Nanobody variants against a cyclophilin-like domain

The target was a cyclophilin-like domain-containing protein from Pseudomonadota, possibly a single domain of it: MKIRLTLGEQVIFASLEDTPSGRDFLSLLPMTLMLEDYNTTEKICDLPRHLSSDKAPKGYAPSAGDITYYAPWGNIAIFYRNFEYSSGLIKLGQIEDNLEGLALTGRIKMQVEAL

The starting binder was a nanobody of 126 residues: EVQLVESGGGLVQPGGSLRLSCAASGRTSNINIMAWYRQAPGKGRELVAGIFSDGLTYYADSVKGRFTISRDNAKNTLYLQMNSLRPEDTAVYYCVAKVLTGADLRITTYEIERYWGQGTLVTVSS

Backbone model:
Amino acid sequence: MKIRLTLGEQVIFASLEDTPSGRDFLSLLPMTLMLEDYNTTEKICDLPRHLSSDKAPKGYAPSAGDITYYAPWGNIAIFYRNFEYSSGLIKLGQIEDNLEGLALTGRIKMQVEAL
Amino acid sequence: EVQLVESGGGLVQPGGSLRLSCAASGRTSNINIMAWYRQAPGKGRELVAGIFSDGLTYYADSVKGRFTISRDNAKNTLYLQMNSLRPEDTAVYYCVAKVLTGADLRITTYEIERYWGQGTLVTVSS
Repeated sequence: MKIRLTLGEQVIFASLEDTPSGRDFLSLLPMTLMLEDYNTTEKICDLPRHLSSDKAPKGYAPSAGDITYYAPWGNIAIFYRNFEYSSGLIKLGQIEDNLEGLALTGRIKMQVEAL
Repeated sequence: EVQLVESGGGLVQPGGSLRLSCAASGRTSNINIMAWYRQAPGKGRELVAGIFSDGLTYYADSVKGRFTISRDNAKNTLYLQMNSLRPEDTAVYYCVAKVLTGADLRITTYEIERYWGQGTLVTVSS
């Protein structure tokens, strides 16, 4: 399932996993996300509702480019560096382009659309 | 604005129980999730348990089966029942609330505000 991410003038592409969590995220699109830095590894944004965790693994060790959902708090976490295993973290998908726009310090506005 | 006041912390022996309370006041109608975080000395804050407005709950693996989160909507009060306490549960416990604002019905644009209490100390020691 393909999605488009727009950061100002930059457009990057990603794919979503065909899972209950991935399909539930797709159902919220289109969205505008206000991303904040968390650690020096990811951008985060709270979602307006929780996603399905059905059949999801207990946790996940994210890699750079992963689009993830942290079920216990209900937020998206998009990684631009690898990070350690986190209980409750669910992979939703993967960015297919370069990550430099996400690694910029500060809050960024990102439009997310299904293709 | 939401104000959160925790209570119920204290000193307890290993294997003991405590019940934490968090009274919410102010504009509480749009609370999306309430949760307990804890911070042990020299460590970052970690999520302990959360409860969404529709009743869905989550627990950290380290507390599953020992802790129970609940909310009394009539009293706007969040609870954490802590059983079988261990020395590693020693921390300052914080109540936190997430409030959804500014969203339209389709939730294509929205704002989130987070409110934190001042914390209540739990010490588990013999």

The site combined strand residues of the target, including M31, T32 and D46, with loops carrying P48, H50, P72 and W73. In the starting complex, the binder's I33, Y37, V96, K98 and R114 gathered around target W73, and the last two also formed salt bridges with target D46. CDR2 lay against the target's H50, A71 and P72, while CDR3 reached across its P48 to M31.

Residues are numbered sequentially along each chain, not by an antibody scheme. Every structure and every change in binding was computed, and nothing was measured at the bench. Each mutant was made from, and compared with, the best design up to that point, which I will call the template.

1. We begin with I107T, in CDR3, for which predicted binding moved upward. The isoleucine had made no steady contact, and the threonine only brushed target T32. Its neighbours gained more: binder T108 formed a hydrogen bond to T32, and binder T109 packed against the same residue. A smaller, more polar side chain may have let this stretch of loop settle along the target's strand. This mutant became the template.

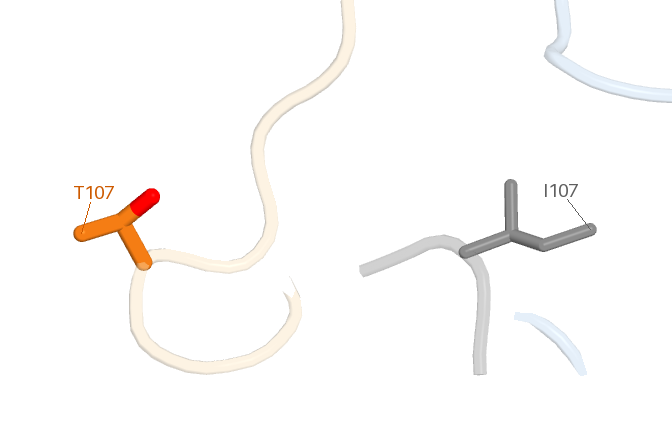
I107T, with the old binder laid onto the new pose, the old side chain gray and the new one orange; target residues, blue in close-ups, are too distant to be drawn here. Here and below, any dashes link polar atoms that lie close in one sampled model; the discussion ignores those that don't recur across predictions.

2. Introduced into the template, I112H produced a large loss in predicted binding. In CDR3, I112 had rested against target D46, the acid that paired with the binder's K98 and R114. With histidine there, the complex could not be modelled with confidence. A polar ring might seem a reasonable neighbour for an aspartate, but the space probably suited an aliphatic side chain better. I112 stayed.

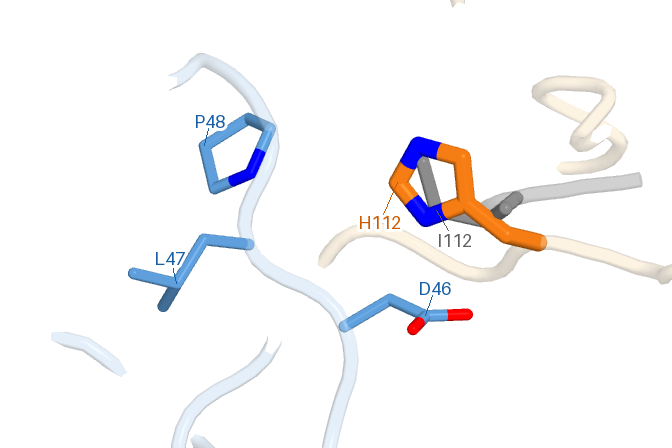
I112H, shown with target D46, L47 and P48.

3. With R114L, modelled engagement of the target was greatly reduced relative to the template. This CDR3 arginine had both formed a salt bridge with target D46 and lain against target W73. Leucine could offer hydrophobic surface, but neither the charge nor the reach, which may explain why no reliable binding arrangement emerged. The arginine was retained.

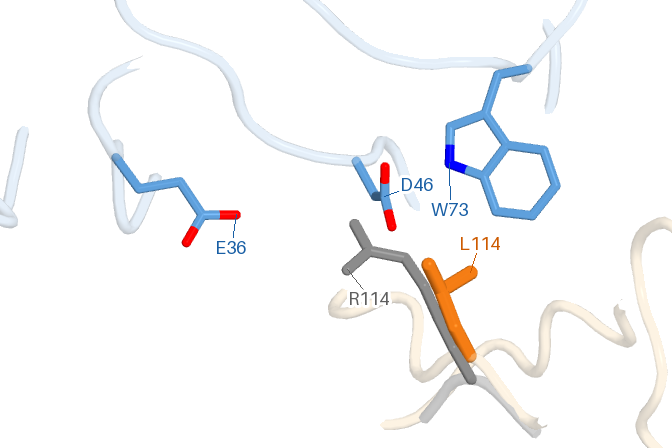
R114L, laid onto the earlier design's pose, with target E36, D46 and W73.

4. Adding T108P to the binder was expected to make binding much weaker. In CDR3, T108 had touched target P30 and M31 and hydrogen-bonded to target T32, including a link from backbone to backbone. The mutant had no dependable placement. Proline lacks an amide hydrogen and restricts the main chain, so it plausibly disrupted the pairing with the target's strand. The change was dropped.

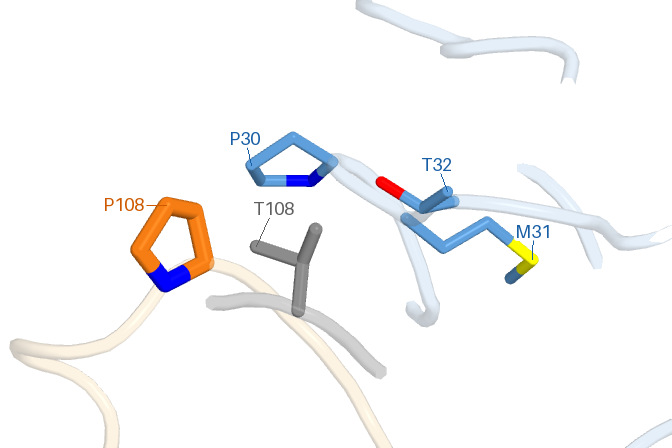
T108P beside target P30, M31 and T32.

5. For N32P, in CDR1, the direction of predicted binding was sharply downward. The binder's N32 had only grazed target P48 and R49, yet its replacement left the whole complex uncertain. Such faint contacts did not explain so large a loss. Proline may instead have distorted the loop, whose next residue, I33, sat against target W73. The template was unchanged.

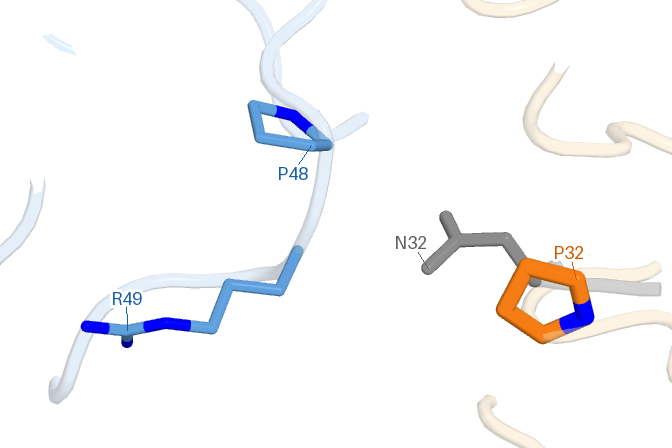
N32P, overlaid on the earlier design's pose, near target P48 and R49.

6. Placed in the template, T109N brought a loss in computed binding. The CDR3 threonine had packed against target T32, whereas asparagine found no lasting partner. Next door, binder T108 now leaned on T32 but lost its hydrogen bonds to it, including the backbone link, along with its contact with target P30. The branched threonine seemed to help align this segment with the strand, and it was kept.

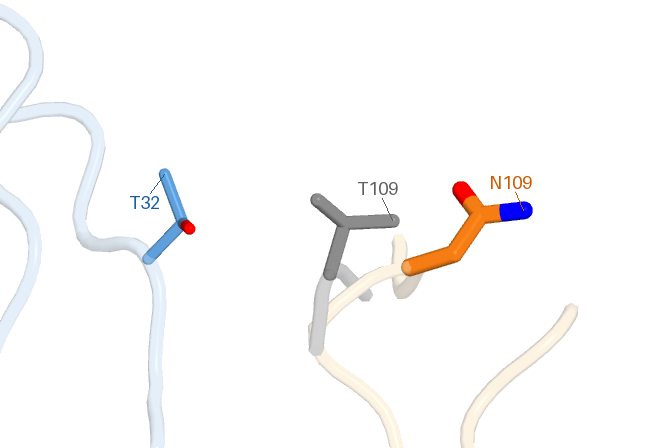
T109N, with target T32.

7. The predicted effect of Y58V was much poorer engagement than the template's. From CDR2, Y58 had hydrogen-bonded to target S53 and covered target A71 and P72. With valine, the binder could not be placed reliably. Aromatic rings often stack well against proline, and valine was probably too short to supply that surface, besides having no polar group. This mutant was set aside.

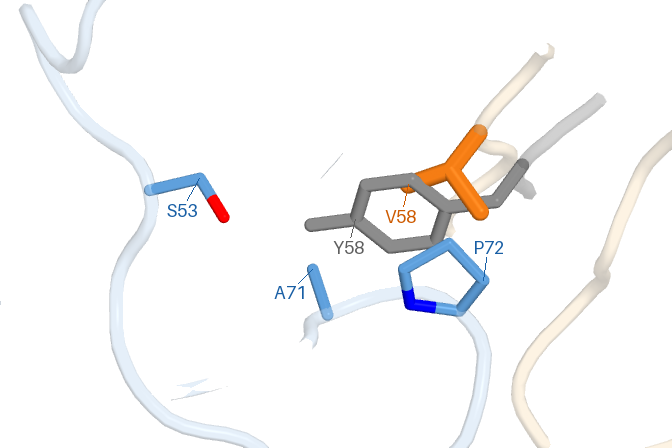
Y58V among target S53, A71 and P72.

8. Putting F52T into the binder was predicted to weaken binding. Threonine still touched target H50, as the CDR2 phenylalanine had, and the losses appeared elsewhere. Binder Y58 let go of target S53 and A71, and the framework residue D61 lost its hydrogen bond to target S87. The bulky ring may therefore have helped set how this face of the nanobody met the target. F52 remained.

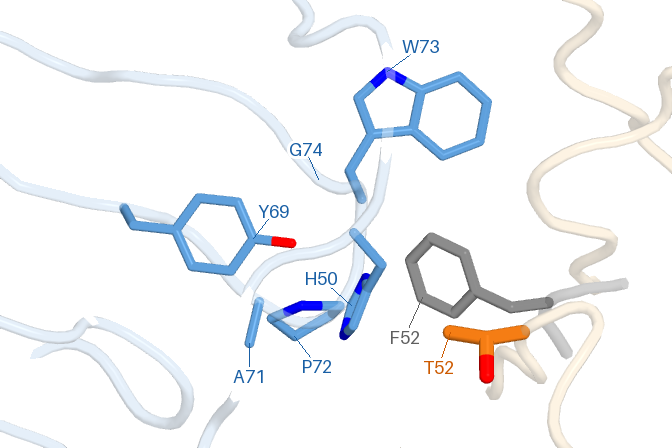
F52T, with target H50, Y69 and the stretch from A71 to G74.

9. For I33V/D54M/Y58F, predicted binding went steeply downward. In the template, I33 of CDR1 had packed against target W73, while D54 and Y58 of CDR2 had hydrogen-bonded to target H50 and S53, respectively. The changes shortened the first side chain and removed the hydrogen-bonding groups of the others, and no trustworthy complex resulted. Because they came together, none could be blamed individually, and none was carried forward.

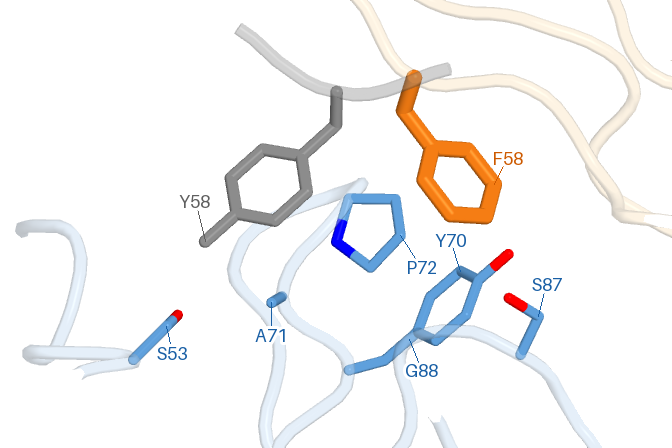
The Y58F change, with target residues including S53, A71, P72 and S87.

10. Introduced into the template, N32I produced a large gain in predicted binding. Where asparagine had skimmed the surface, isoleucine packed against target P48. Binder F52 also gained contact with target G74, although binder D61 lost its hydrogen bond to target S87. The likely benefit was a better chemical match, with a branched hydrocarbon in CDR1 meeting the nonpolar ring of a proline. This mutant, which also carried I107T, became the template.

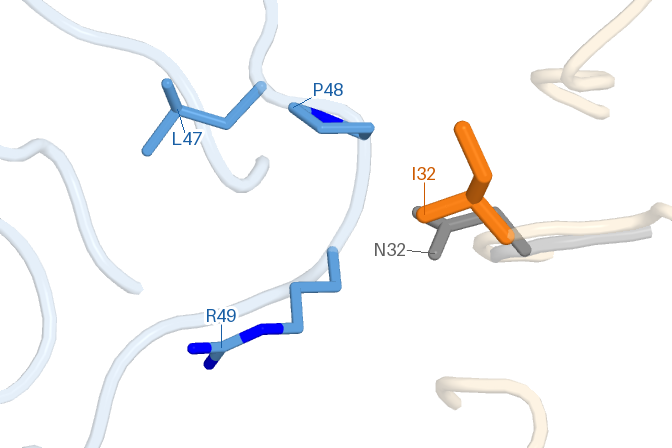
N32I beside target L47, P48 and R49.

11. With A35F/F52L/L56S, modelled engagement fell far below the template's. Binder A35, in CDR1, had been just within reach of target W73. In CDR2, F52 and L56 had both lain against target H50, with F52 also meeting target G74. The mutant gave no convincing arrangement. Crowding near the tryptophan and thinner packing around the histidine were both possible causes, but they could not be separated. All three changes were discarded.

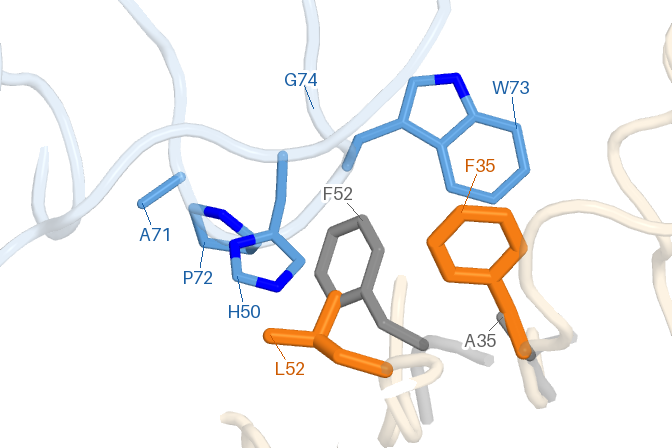
F52L and A35F, laid onto the earlier design's pose, with target H50 and A71 through G74.

12. Adding D54S was expected to leave binding about the same. Serine preserved the hydrogen bond from CDR2 to target H50, though not the aspartate's packing. Binder F52 gained contact with target W73, and binder I112 with target L47 and P48, while binder Y110 lost its hold on target L33 and the D46 backbone. A negative charge thus appeared dispensable here when a hydrogen bond remained. The template kept D54.

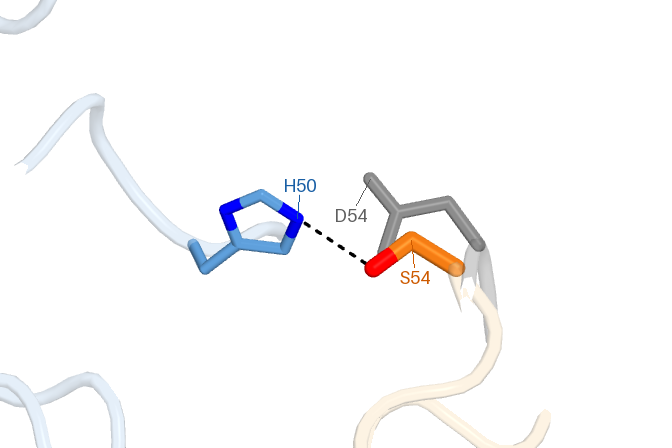
D54S, with target H50.

13. For R114P, the computed direction of binding was strongly downward, and the binder's position became uncertain. Proline could not reproduce the arginine's salt bridge to target D46, was unlikely to reach target W73, and may also have strained CDR3. Since leucine had fared badly too, loss of the long, charged side chain was the simplest shared explanation. R114 again stayed.

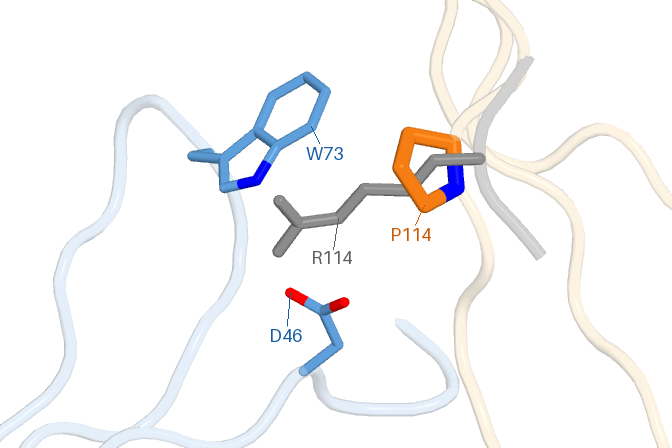
R114P, superimposed on the earlier design's pose, with target D46 and W73.

14. In the template, T108R produced essentially no net change in predicted binding. Arginine kept the backbone pairing with target T32 and the contact with target P30. It gave up the threonine's other contacts with target T32 and M31, but hydrogen-bonded to the backbone of target L28. Binder I112 and Y110 traded contacts as they had with D54S. Set beside the proline result, this suggested that the main chain mattered more here than the side chain. The change was not adopted.

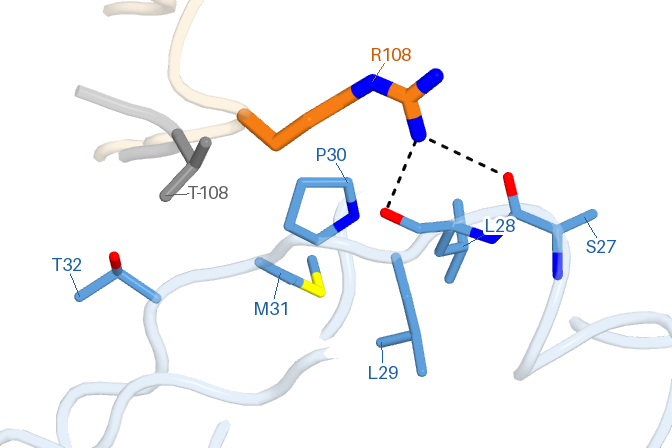
T108R along target residues S27 through T32.

15. The modelled effect of K98V was a severe drop in engagement relative to the template. This CDR3 lysine had packed against target D46 and W73, forming a salt bridge with the former and a hydrogen bond to the backbone of the latter. A short, uncharged valine could supply neither polar interaction, which probably explained the lack of a well-defined complex. The lysine was kept.

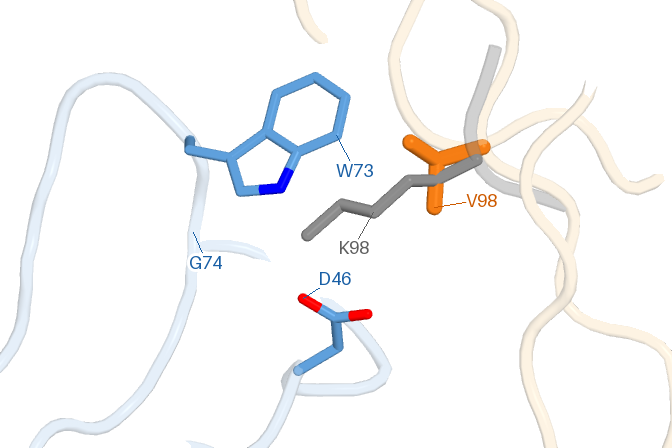
K98V, laid onto the earlier design's pose, with target D46, W73 and G74.

16. Giving the binder K98L was predicted to make binding far weaker. Leucine came closer than valine to the length of the lysine's hydrocarbon stem, but it too yielded no reliable placement. Hydrophobic bulk beside target W73 was apparently insufficient without a charged tip for target D46 and the nearby backbone. The template stood.

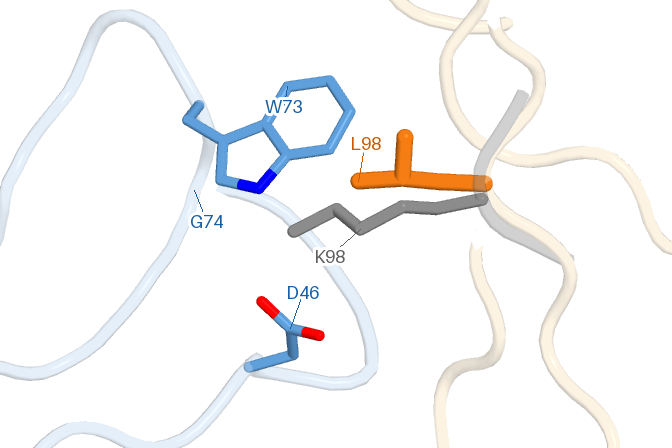
K98L, overlaid on the earlier design's pose, beside target D46, W73 and G74.

17. For I32F, predicted binding turned sharply downward. Phenylalanine in CDR1 still met target P48, as isoleucine had, while binder F52 lost its contact with target G74. That small difference did not fully account for the size of the fall. A large, rigid ring may have seated the binder less well than a compact aliphatic group did. The template retained I32.

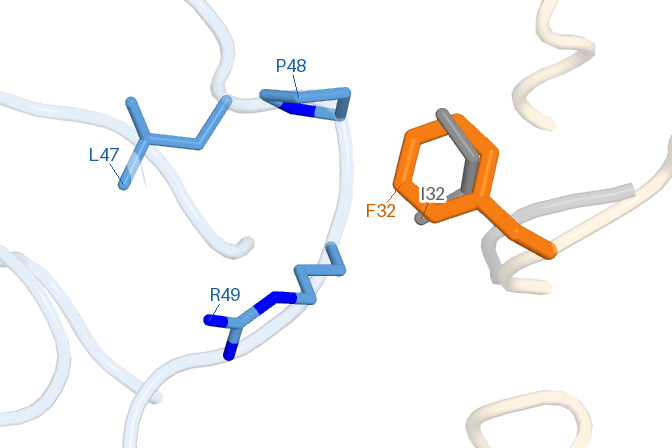
I32F near target L47, P48 and R49.

18. Introduced together into the template, I32V/Y58H/T108G produced a gain in predicted binding. Valine in CDR1 still packed against target P48. Histidine in CDR2 kept a ring on target A71 and P72 without the hydrogen bond to S53, and glycine in CDR3 retained only the backbone pairing with target T32. Elsewhere, binder D61 regained its hydrogen bond to target S87, and target L47 received a backbone hydrogen bond from binder K98 and packing from binder I112. Binder T109 left target T32, and binder Y110 lost its contacts with target L33 and the D46 backbone. No single change could be credited, and all three were carried forward.

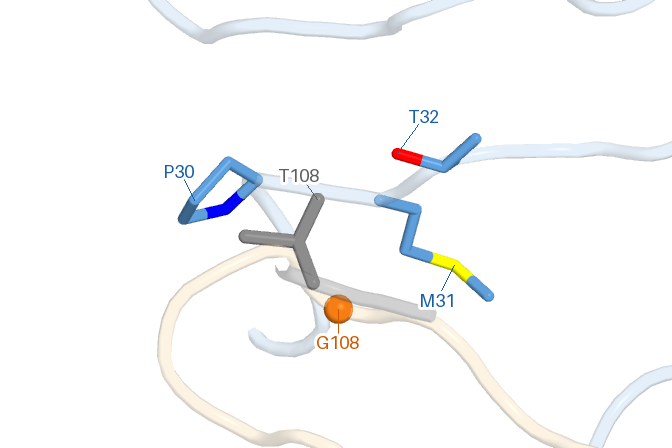
The T108G change, with target P30, M31 and T32.

That mutant was the best of the series. It differed from the start by N32V/Y58H/I107T/T108G, had a confidently modelled interface, and ranked far above the start in predicted binding.

Its sequence was: EVQLVESGGGLVQPGGSLRLSCAASGRTSNIVIMAWYRQAPGKGRELVAGIFSDGLTHYADSVKGRFTISRDNAKNTLYLQMNSLRPEDTAVYYCVAKVLTGADLRTGTYEIERYWGQGTLVTVSS

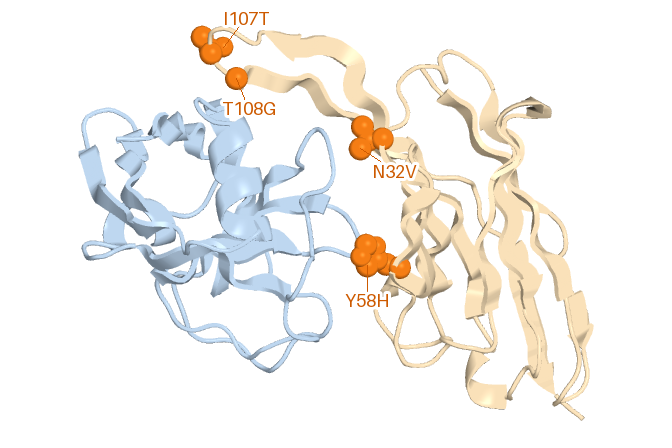
The whole final complex, with the target pale blue, the binder pale orange and the side chains that differ from the start shown as orange spheres.

So what did this target want from a binder? The predictions favored long, positively charged side chains at binder positions 98 and 114, pairing with target D46 while lying against target W73. Around them, the best design kept the aliphatic I112 against D46, and I33, A35, Y37 and V96 against the tryptophan. A compact, branched hydrophobic residue at binder position 32 suited target P48, with isoleucine supported by a single change and valine only in combination.

In CDR2, the predictions favored phenylalanine at 52 beside target H50 and a ring at 58 over target A71 and P72, either tyrosine or, in combination, histidine. Position 54 accepted aspartate or serine as a hydrogen-bond partner for H50. In CDR3, they favored backbone pairing with target T32, apparently helped by threonines at 107 and 109, while 108 tolerated very different side chains.

The changes to avoid, on these predictions, were proline at binder positions 32, 108 or 114, hydrophobic replacements for K98 or R114, phenylalanine at 32, histidine at 112, asparagine at 109, and small branched residues in place of the rings at 52 and 58.